Mutating a nanobody against a glutathione S-transferase N-terminal domain

The target is a glutathione S-transferase N-terminal domain-containing protein from Pseudomonadota.

Target sequence: MGTPCRILGKASSINVRKVLWTCEELDLSYQQEDWGSGFQSTHSPEFLALNPNAQVPVLIDDAGALWESNSICRYLANLHPGSGLLPIAPRARALVEQWMDWQGTQ

Starting nanobody (both chains are numbered sequentially): QVQLQESGGGLVQPGGSLRLSCAASGTDFHLRSMGWYRQAPGKERELVASITFYGKLKYAESVEGRFTISRDNVKNTLYLQMNSLKPEDTAMYYCRDKQSDSWGQGTQVTVSS

Modelled complex:
């Protein structure tokens, strides 16, 4: 059982919930910390050191901080390739990623 | 800061039923993935049942078919209906917010004749 990763971001954020959903589907150990409106400020020097865009979610694990919700979800899925959450076959993967990229640009 | 308070534990005979409640405050309850865990003396705390913020349920094999987890997002309360109780179910039962790793103080369930 590895050390739990930290997910910085309030659960009301749809992008944070996307990461939380991924963690639950992969049966991962994690801790969610409340950051954002109504909680700790994402414009604090501490948070800006982790994500200069001042946005949640941020994942922190043994490799450091990672931001952008789709990037986090891809990273977690790639750590657990038997899960099926992110296909390896190029066409199947492209179909998943086109929807992720669509959501990220809206 | 999430605050969780369990209730509904007690002494019951084998085959009996109990319903545990966990009142949650300090959080948007409907956005939380929640679980019931138990710890018997000398044993590690183990998952009994969980429900995600999107409604997916999981049960320990030893309780499946006998226990039912549910939630009331209006009352901010998590429930565990425990039927057909066995002496092996004797433990302290804890409510947990899986996302913040917050725990209640526990409620004792004792199944004995």
């Amino acid at each position: 059982m590895g050390t739990p990763c930290r997910i910085l971001g309030k659960a009301s954020s749809i992008n944070v919930r996307k990461v939380l959903w991924t963690c639950e589907e992969l049966d991962l150990s994690y801790q969610q910390e409340d950051w954002g409106s109504g909680f700790q400020s994402t414009h604090s020097p501490e948070f800006l050191a982790l994500n200069p865009n001042a946005q949640v979610p941020v994942l922190i694990d043994d490799a450091g901080a990672l931001w952008e919700s789709n990037s986090i979800c891809r990273y977690l899925a790639n750590l657990h390739p038997g899960s099926g959450l992110l296909p390896i076959a190029p066409r199947a993967r492209a179909l998943v990623e086109q929807w992720m990229d669509w959501q990220g640009t809206q | 800061q999430v605050q969780l308070q369990e209730s509904g534990g007690g002494l019951v005979q084998p085959g009996g039923s109990l319903r545990l409640s966990c009142a949650a405050s300090g959080t948007d309850f409907h956005l939380r993935s929640m679980g019931w865990y138990r710890q018997a003396p000398g044993k590690e705390r183990e998952l009994v049942a969980s429900i995600t913020f999107y409604g997916k349920l999981k049960y320990a094999e030893s309780v499946e078919g006998r226990f039912t987890i549910s939630r009331d997002n209006v009352k901010n309360t998590l429930y565990l209906q425990m039927n057909s109780l066995k002496p092996e179910d004797t433990a302290m039962y804890y409510c947990r917010d899986k996302q913040s790793d917050s725990w209640g103080q526990g409620t004792q369930v004792t199944v004995s004749s």

All structures and binding effects described here are computed predictions, not measurements.

Is Phe53→Tyr with Gln99→Asn expected to help the nanobody bind?

Prediction: Yes, it is favourable. In CDR2, Tyr53 keeps the ring's packing against target Arg17, Leu20 and Trp21 and adds a hydrogen bond to the Arg17 backbone. In CDR3, the shorter Asn99 keeps its bonds to target Gln32 and gains one to Tyr30. Either mutation could be responsible. This mutant becomes the running best, which only an improvement replaces.

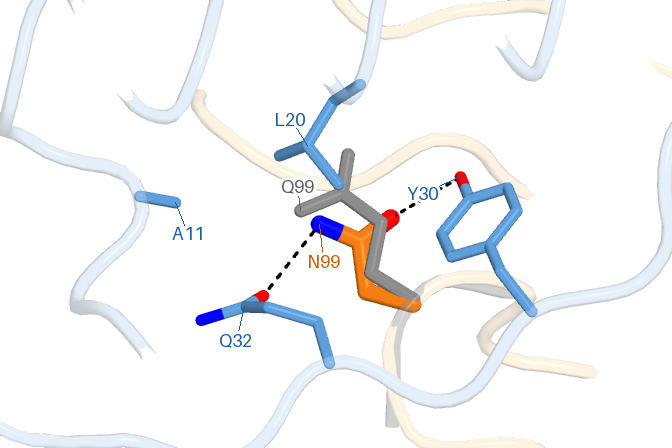
Gln99→Asn near target Tyr30 and Gln32, with the old side chain gray, the new one orange and target residues blue. Here and below, any dashes link polar atoms that lie close in one sampled model; the discussion ignores those that don't recur across predictions.

How does Tyr53→Phe with Lys58→Gln compare with the running best in modelled affinity?

Prediction: It falls short. Phe53 still packs but loses the hydrogen bond to target Arg17, while neutral Gln58 in CDR2 gives up a salt bridge with target Asp27. Both losses may contribute.

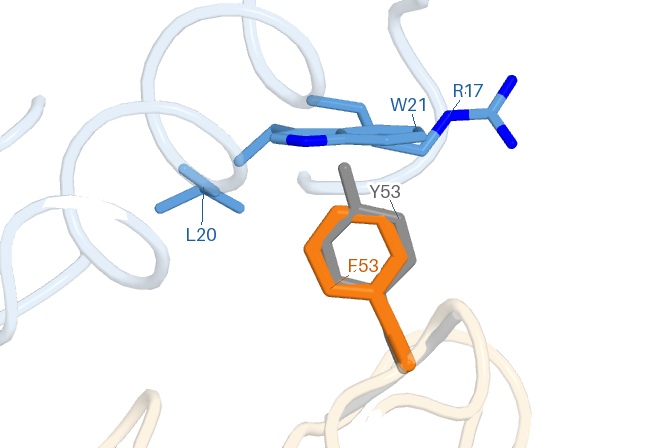
Tyr53→Phe beside target Arg17, Leu20 and Trp21.

What should Asn99→Phe with Asp101→Asn do to complex formation?

Prediction: It is strongly disfavoured, and no reliable binding arrangement emerges. Binder Asp101 only grazed target Gln31, whereas Asn99 bonded to target Tyr30 and Gln32. Phenylalanine's side chain cannot make such bonds, so it is the likelier culprit.

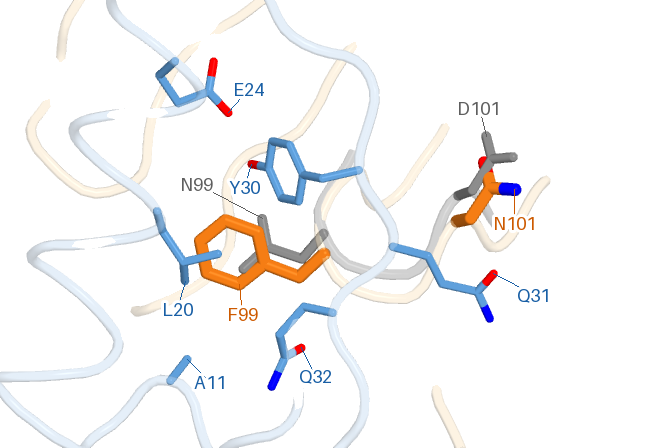
Asn99→Phe and Asp101→Asn near target Tyr30, Gln31 and Gln32.

Does Thr52→Val with Tyr54→Val enhance predicted affinity?

Prediction: No, it is greatly diminished, leaving the complex uncertain. Both CDR2 residues rested against target Glu24, and Tyr54 also contacted Trp21 and hydrogen-bonded to Glu25. The valines remove two hydroxyls and a ring, probably a poor trade beside acidic side chains.

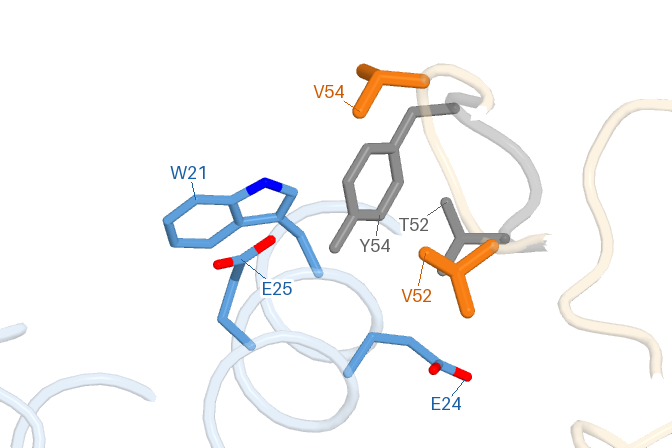
Thr52→Val and Tyr54→Val overlaid on the earlier pose, near target Trp21, Glu24 and Glu25.

Is Tyr53→Arg with Ser100→Arg likely to favour binding?

Prediction: No, it is very unfavourable, with no dependable fit. Binder Ser100 only brushed target Gln32, but Tyr53 lay against Arg17, Leu20 and Trp21. A positive charge may suit that largely hydrophobic, already basic patch poorly.

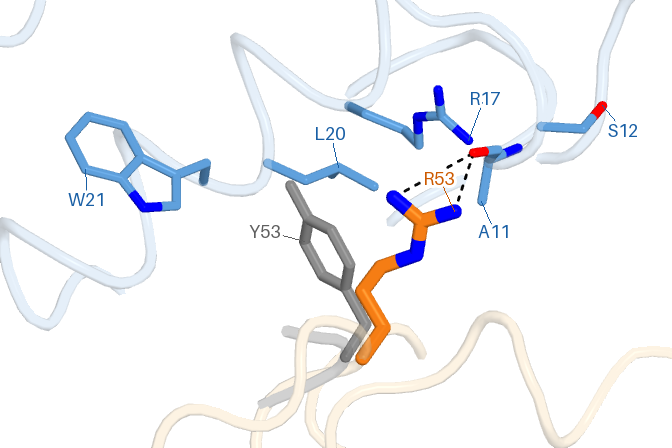
Tyr53→Arg beside target Arg17, Leu20 and Trp21.

Where does the Lys98→Ala mutant stand against the running best?

Prediction: It falls far short, and its placement is unresolved. Lys98 in CDR3 formed a salt bridge with target Glu24. Alanine has neither the reach nor the charge, suggesting that this pairing anchors the loop.

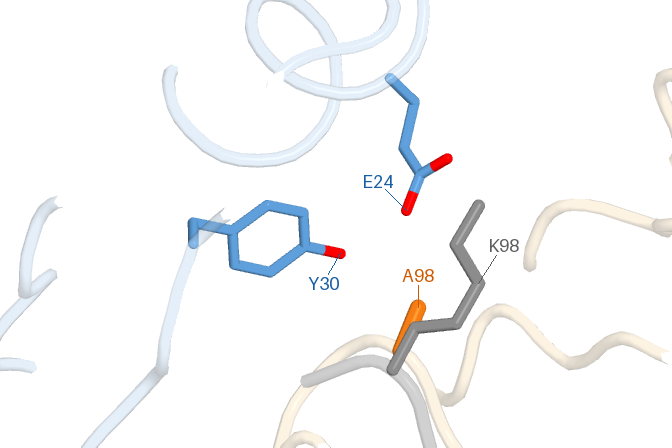
Lys98→Ala near target Glu24 and Tyr30.

What effect on complex formation is expected from Leu31→Gln, Ser33→Ala and Asp101→Tyr?

Prediction: Formation is strongly disfavoured, with no convincing complex. Binder Leu31 in CDR1 packed against target Ala11 and Ser12, while Ser33 and Asp101 made only glancing contact. Making Leu31 polar may hurt, but the effects cannot be separated.

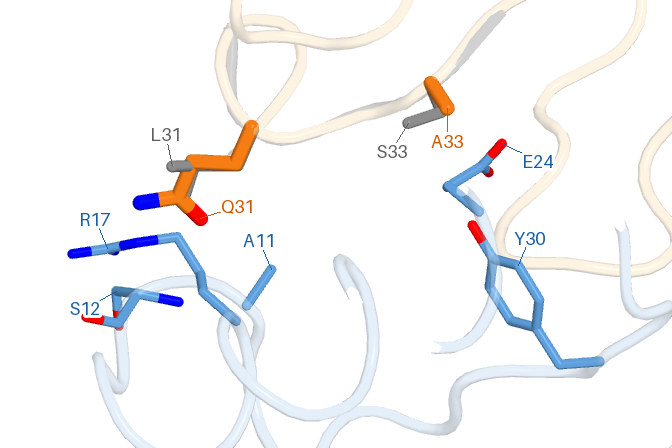
Leu31→Gln and Ser33→Ala overlaid on the earlier pose, near target Ala11, Ser12 and Glu24.

Does Ser33→Tyr with Tyr54→Lys raise modelled affinity?

Prediction: No, it drops sharply, and the fit is uncertain. Lysine might seem suited to target Glu24 and Glu25, but it removes the binder's ring from Trp21. Binder Tyr33 may also crowd a spot where serine just reached target Glu24 and Tyr30.

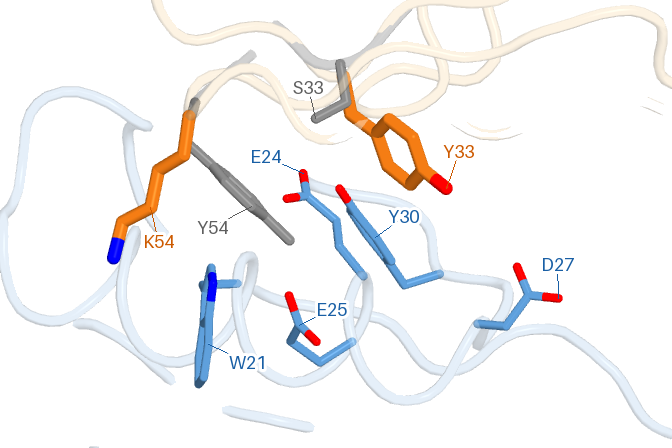
Ser33→Tyr and Tyr54→Lys near target Trp21, Glu24, Glu25 and Tyr30.

Is Tyr54→Gly expected to benefit binding?

Prediction: No, it is highly unfavourable and yields no trustworthy arrangement. Glycine has no side chain to pack against target Trp21 and Glu24 or bond to Glu25, and it may loosen CDR2. This lone mutation shows how much the model depends on Tyr54.

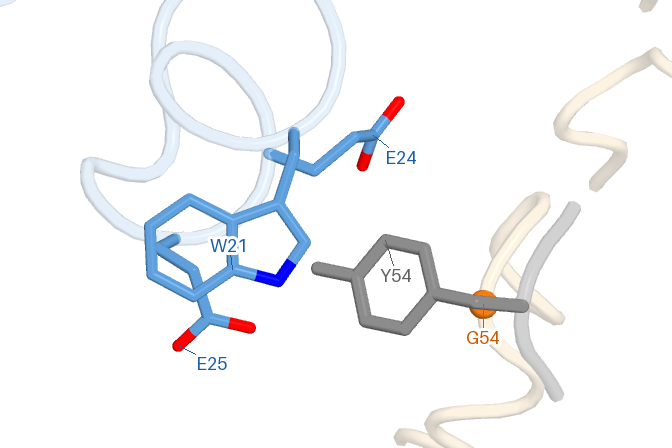
Tyr54→Gly overlaid on the earlier pose, near target Trp21, Glu24 and Glu25.

How does the mutant with Ser33→His, Tyr54→Trp and Asn99→Leu compare with the running best?

Prediction: It falls well below, with no settled position. Tryptophan lacks the hydroxyl Tyr54 offered target Glu25, leucine lacks the amide Asn99 offered target Tyr30 and Gln32, and histidine is bulkier than serine. Any of these could matter.

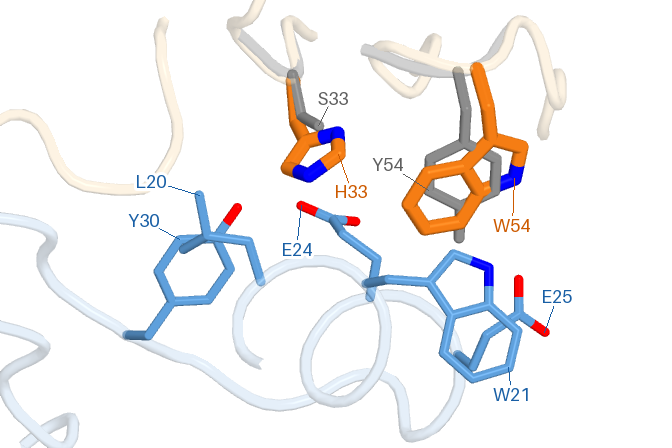
Tyr54→Trp and Ser33→His overlaid on the earlier pose, near target Trp21, Glu24, Glu25 and Tyr30.

What should Arg32→His, Lys98→Arg and Ser100→Asn do to complex formation?

Prediction: It is favoured, and this mutant becomes the running best. Binder Arg98 preserves the salt bridge with target Glu24, against which binder Ser33 now packs. Binder His32 gives up a salt bridge with target Asp34 and only skims Ala11 and Gln32. Binder Asn100, like serine, hardly meets target Gln32. These contacts do not clearly explain the gain.

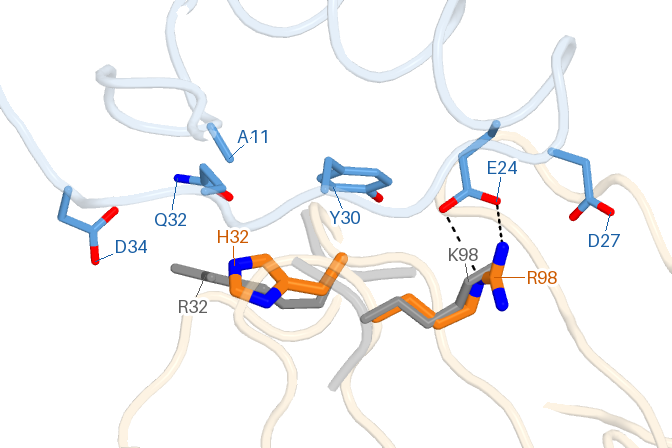
Lys98→Arg and Arg32→His near target Glu24, Gln32 and Asp34.

Does Asp101→Asn enhance predicted affinity?

Prediction: Yes, and it is carried into the running best. Binder Asp101 had no stable contact, but Asn101 hydrogen-bonds to target Gln31 and the Tyr30 backbone. Binder Asn100 also gains a backbone hydrogen bond to Gln31. An amide can donate hydrogen bonds where a carboxylate cannot, which probably suits this target strand. The result adds to the suspicion that Phe99 caused the earlier paired mutant's loss.

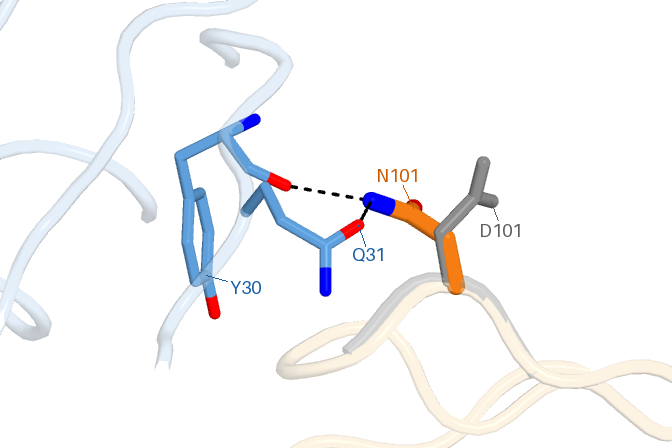
Asp101→Asn beside target Tyr30 and Gln31.

Is Arg98→Leu likely to be favourable for binding?

Prediction: No, it is strongly unfavourable. The salt bridge with target Glu24 disappears, and leucine merely grazes Tyr30. Binder Ser33 now hydrogen-bonds to Glu24, but binder Tyr53 loses contact with target Leu20. As with alanine, the missing positive charge is the likely cause.

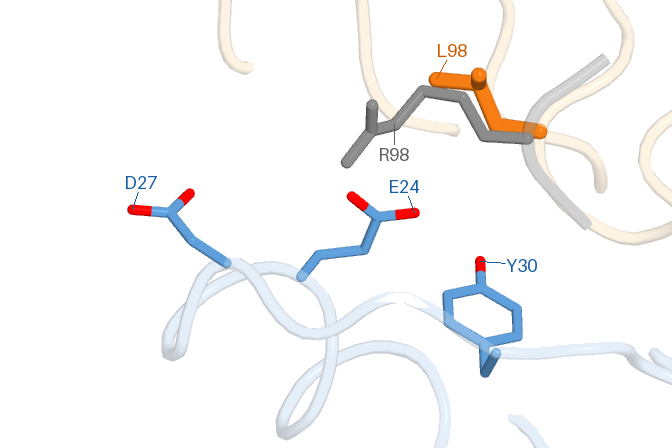
Arg98→Leu near target Glu24, Asp27 and Tyr30.

How do Leu31→Ile, Ser33→Gly and Tyr53→Ile together compare with the running best?

Prediction: They fall far short, without a credible complex. Ile53 lacks the ring and hydroxyl used at target Arg17, Leu20 and Trp21. Gly33 removes a side chain from target Glu24, and Ile31 changes the shape facing target Ala11 and Ser12. No single cause is isolated.

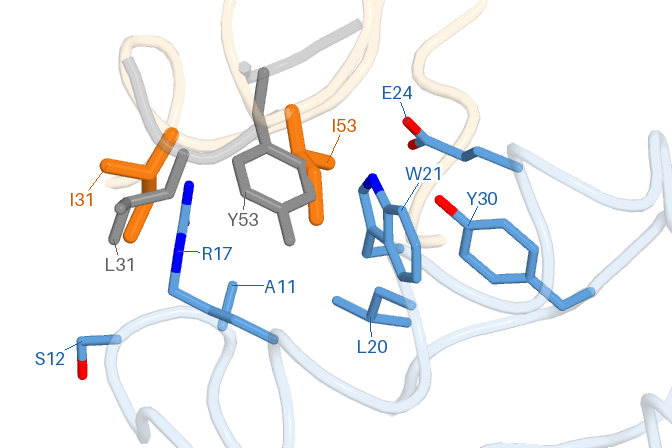
Tyr53→Ile and Leu31→Ile near target Ala11, Ser12, Arg17, Leu20 and Trp21.

What is expected of complex formation with Leu31→Met, Lys58→Arg and Asn101→His?

Prediction: It is strongly disfavoured. Binder Met31 still packs against target Ala11 and Ser12. Binder Arg58 trades the salt bridge with target Asp27 for bonds to the Glu24 and Glu25 backbone. Binder His101 packs against target Pro4, Tyr30 and Gln31 and keeps the Tyr30 backbone bond, but loses the Gln31 bond. The lost polar pairings may outweigh the new contacts.

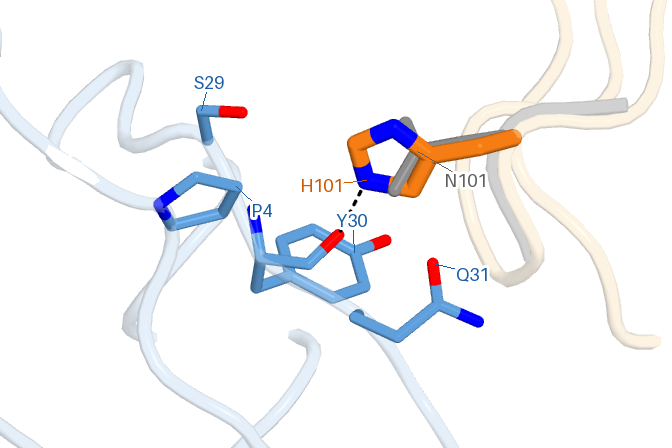
Asn101→His near target Pro4, Tyr30 and Gln31.

Does Tyr54→Asp improve modelled affinity?

Prediction: No, it is much diminished. Aspartate scarcely reaches target Trp21 and loses the Glu24 and Glu25 contacts, perhaps repelled by their like charges. Neighbouring binder Tyr53 also stops packing against target Leu20 and Trp21.

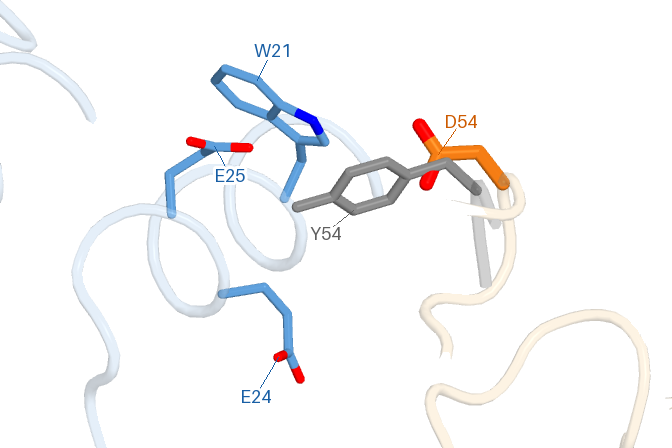
Tyr54→Asp beside target Trp21, Glu24 and Glu25.

Is Tyr54→His expected to help binding?

Prediction: No, it is very unfavourable. Histidine still packs against target Trp21 but loses Glu24 and Glu25. Binder Ser33 switches to hydrogen-bonding with Glu24, and Tyr53 loses target Leu20. A ring alone appears insufficient without tyrosine's reach and hydroxyl.

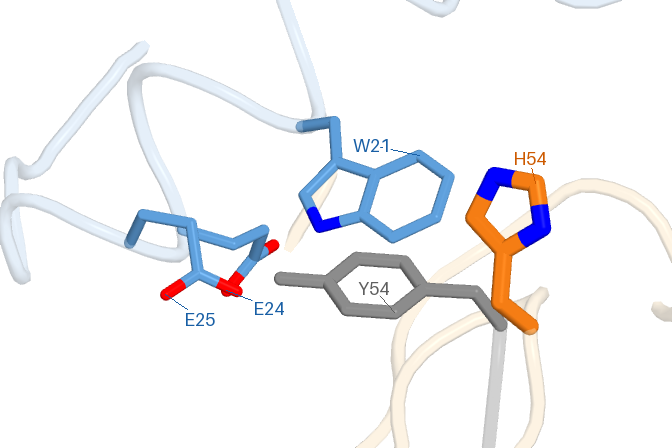
Tyr54→His beside target Trp21, Glu24 and Glu25.

Where does the mutant with Tyr53→Thr, Arg98→Tyr and Asn101→Gly stand against the running best?

Prediction: It falls far below, and its binding position is unclear. The binder gives up its ring at target Leu20 and Trp21, its charge at Glu24 and its amide at Tyr30 and Gln31. All three losses plausibly contribute.

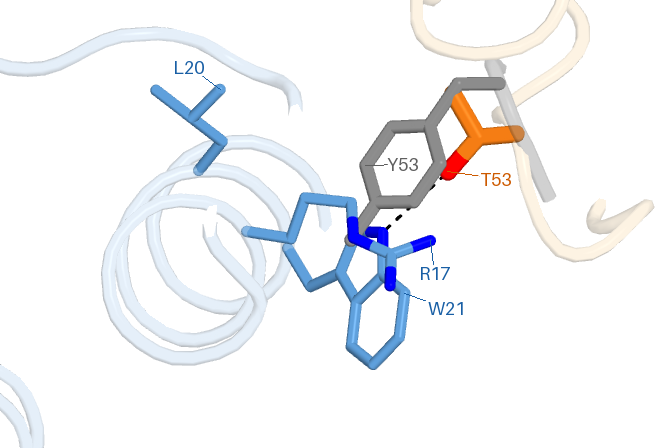
Tyr53→Thr beside target Arg17, Leu20 and Trp21.

What should Tyr53→Arg alone do to complex formation?

Prediction: It is strongly disfavoured, with no reliable fit, so this mutation is harmful even without Ser100→Arg. Arginine probably cannot replace the ring's packing against target Leu20 and Trp21, and may be repelled by target Arg17.

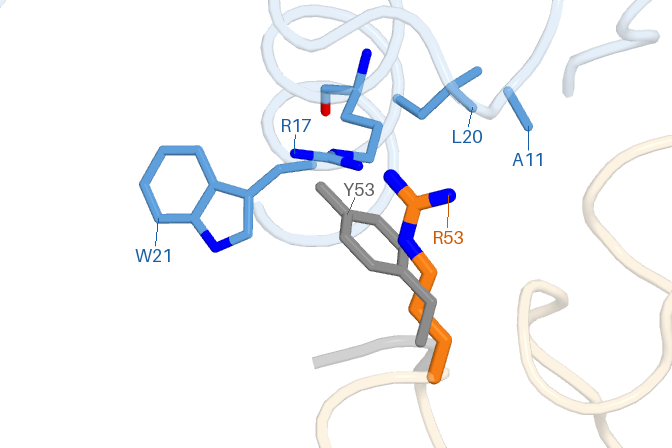
Tyr53→Arg near target Ala11, Arg17, Leu20 and Trp21.

The best design overall carries Arg32→His, Phe53→Tyr, Lys98→Arg, Gln99→Asn, Ser100→Asn and Asp101→Asn. It is predicted to bind far better than the starting nanobody, although its modelled interface is only moderately certain.

Final sequence: QVQLQESGGGLVQPGGSLRLSCAASGTDFHLHSMGWYRQAPGKERELVASITYYGKLKYAESVEGRFTISRDNVKNTLYLQMNSLKPEDTAMYYCRDRNNNSWGQGTQVTVSS

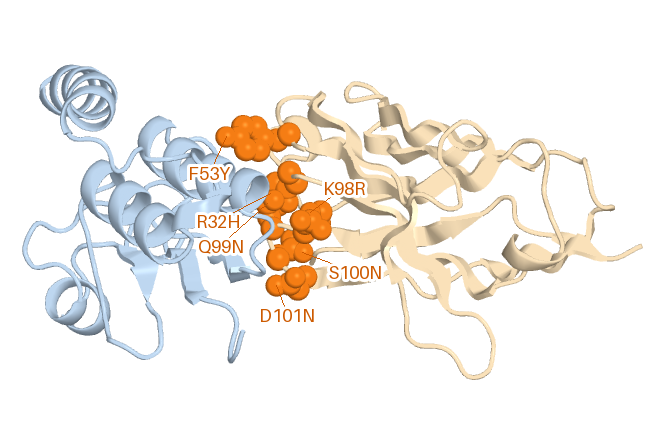
The final complex, with the target pale blue, the binder pale orange and side chains that differ from the start as orange spheres.

Against this target's helix, the predictions favour two binder tyrosines: Tyr53 on Arg17, Leu20 and Trp21, and Tyr54 on Trp21, Glu24 and Glu25, each combining packing with a hydrogen bond. They also favour positive charges facing the acidic residues, with lysine or arginine at binder position 98 for target Glu24, and binder Lys56 and Lys58 for target Glu25 and Asp27.

Along the target strand from Tyr30 to Gln32, they favour small neutral amides at binder positions 99 and 101. Binder Leu31, Ser33 and Thr52 supply further packing, though none is tested alone, nor are Lys56, Lys58 or Asn99. The predictions argue against replacing Tyr54, putting arginine at position 53 or removing the charge at position 98, and less directly against hydrophobic side chains at position 99.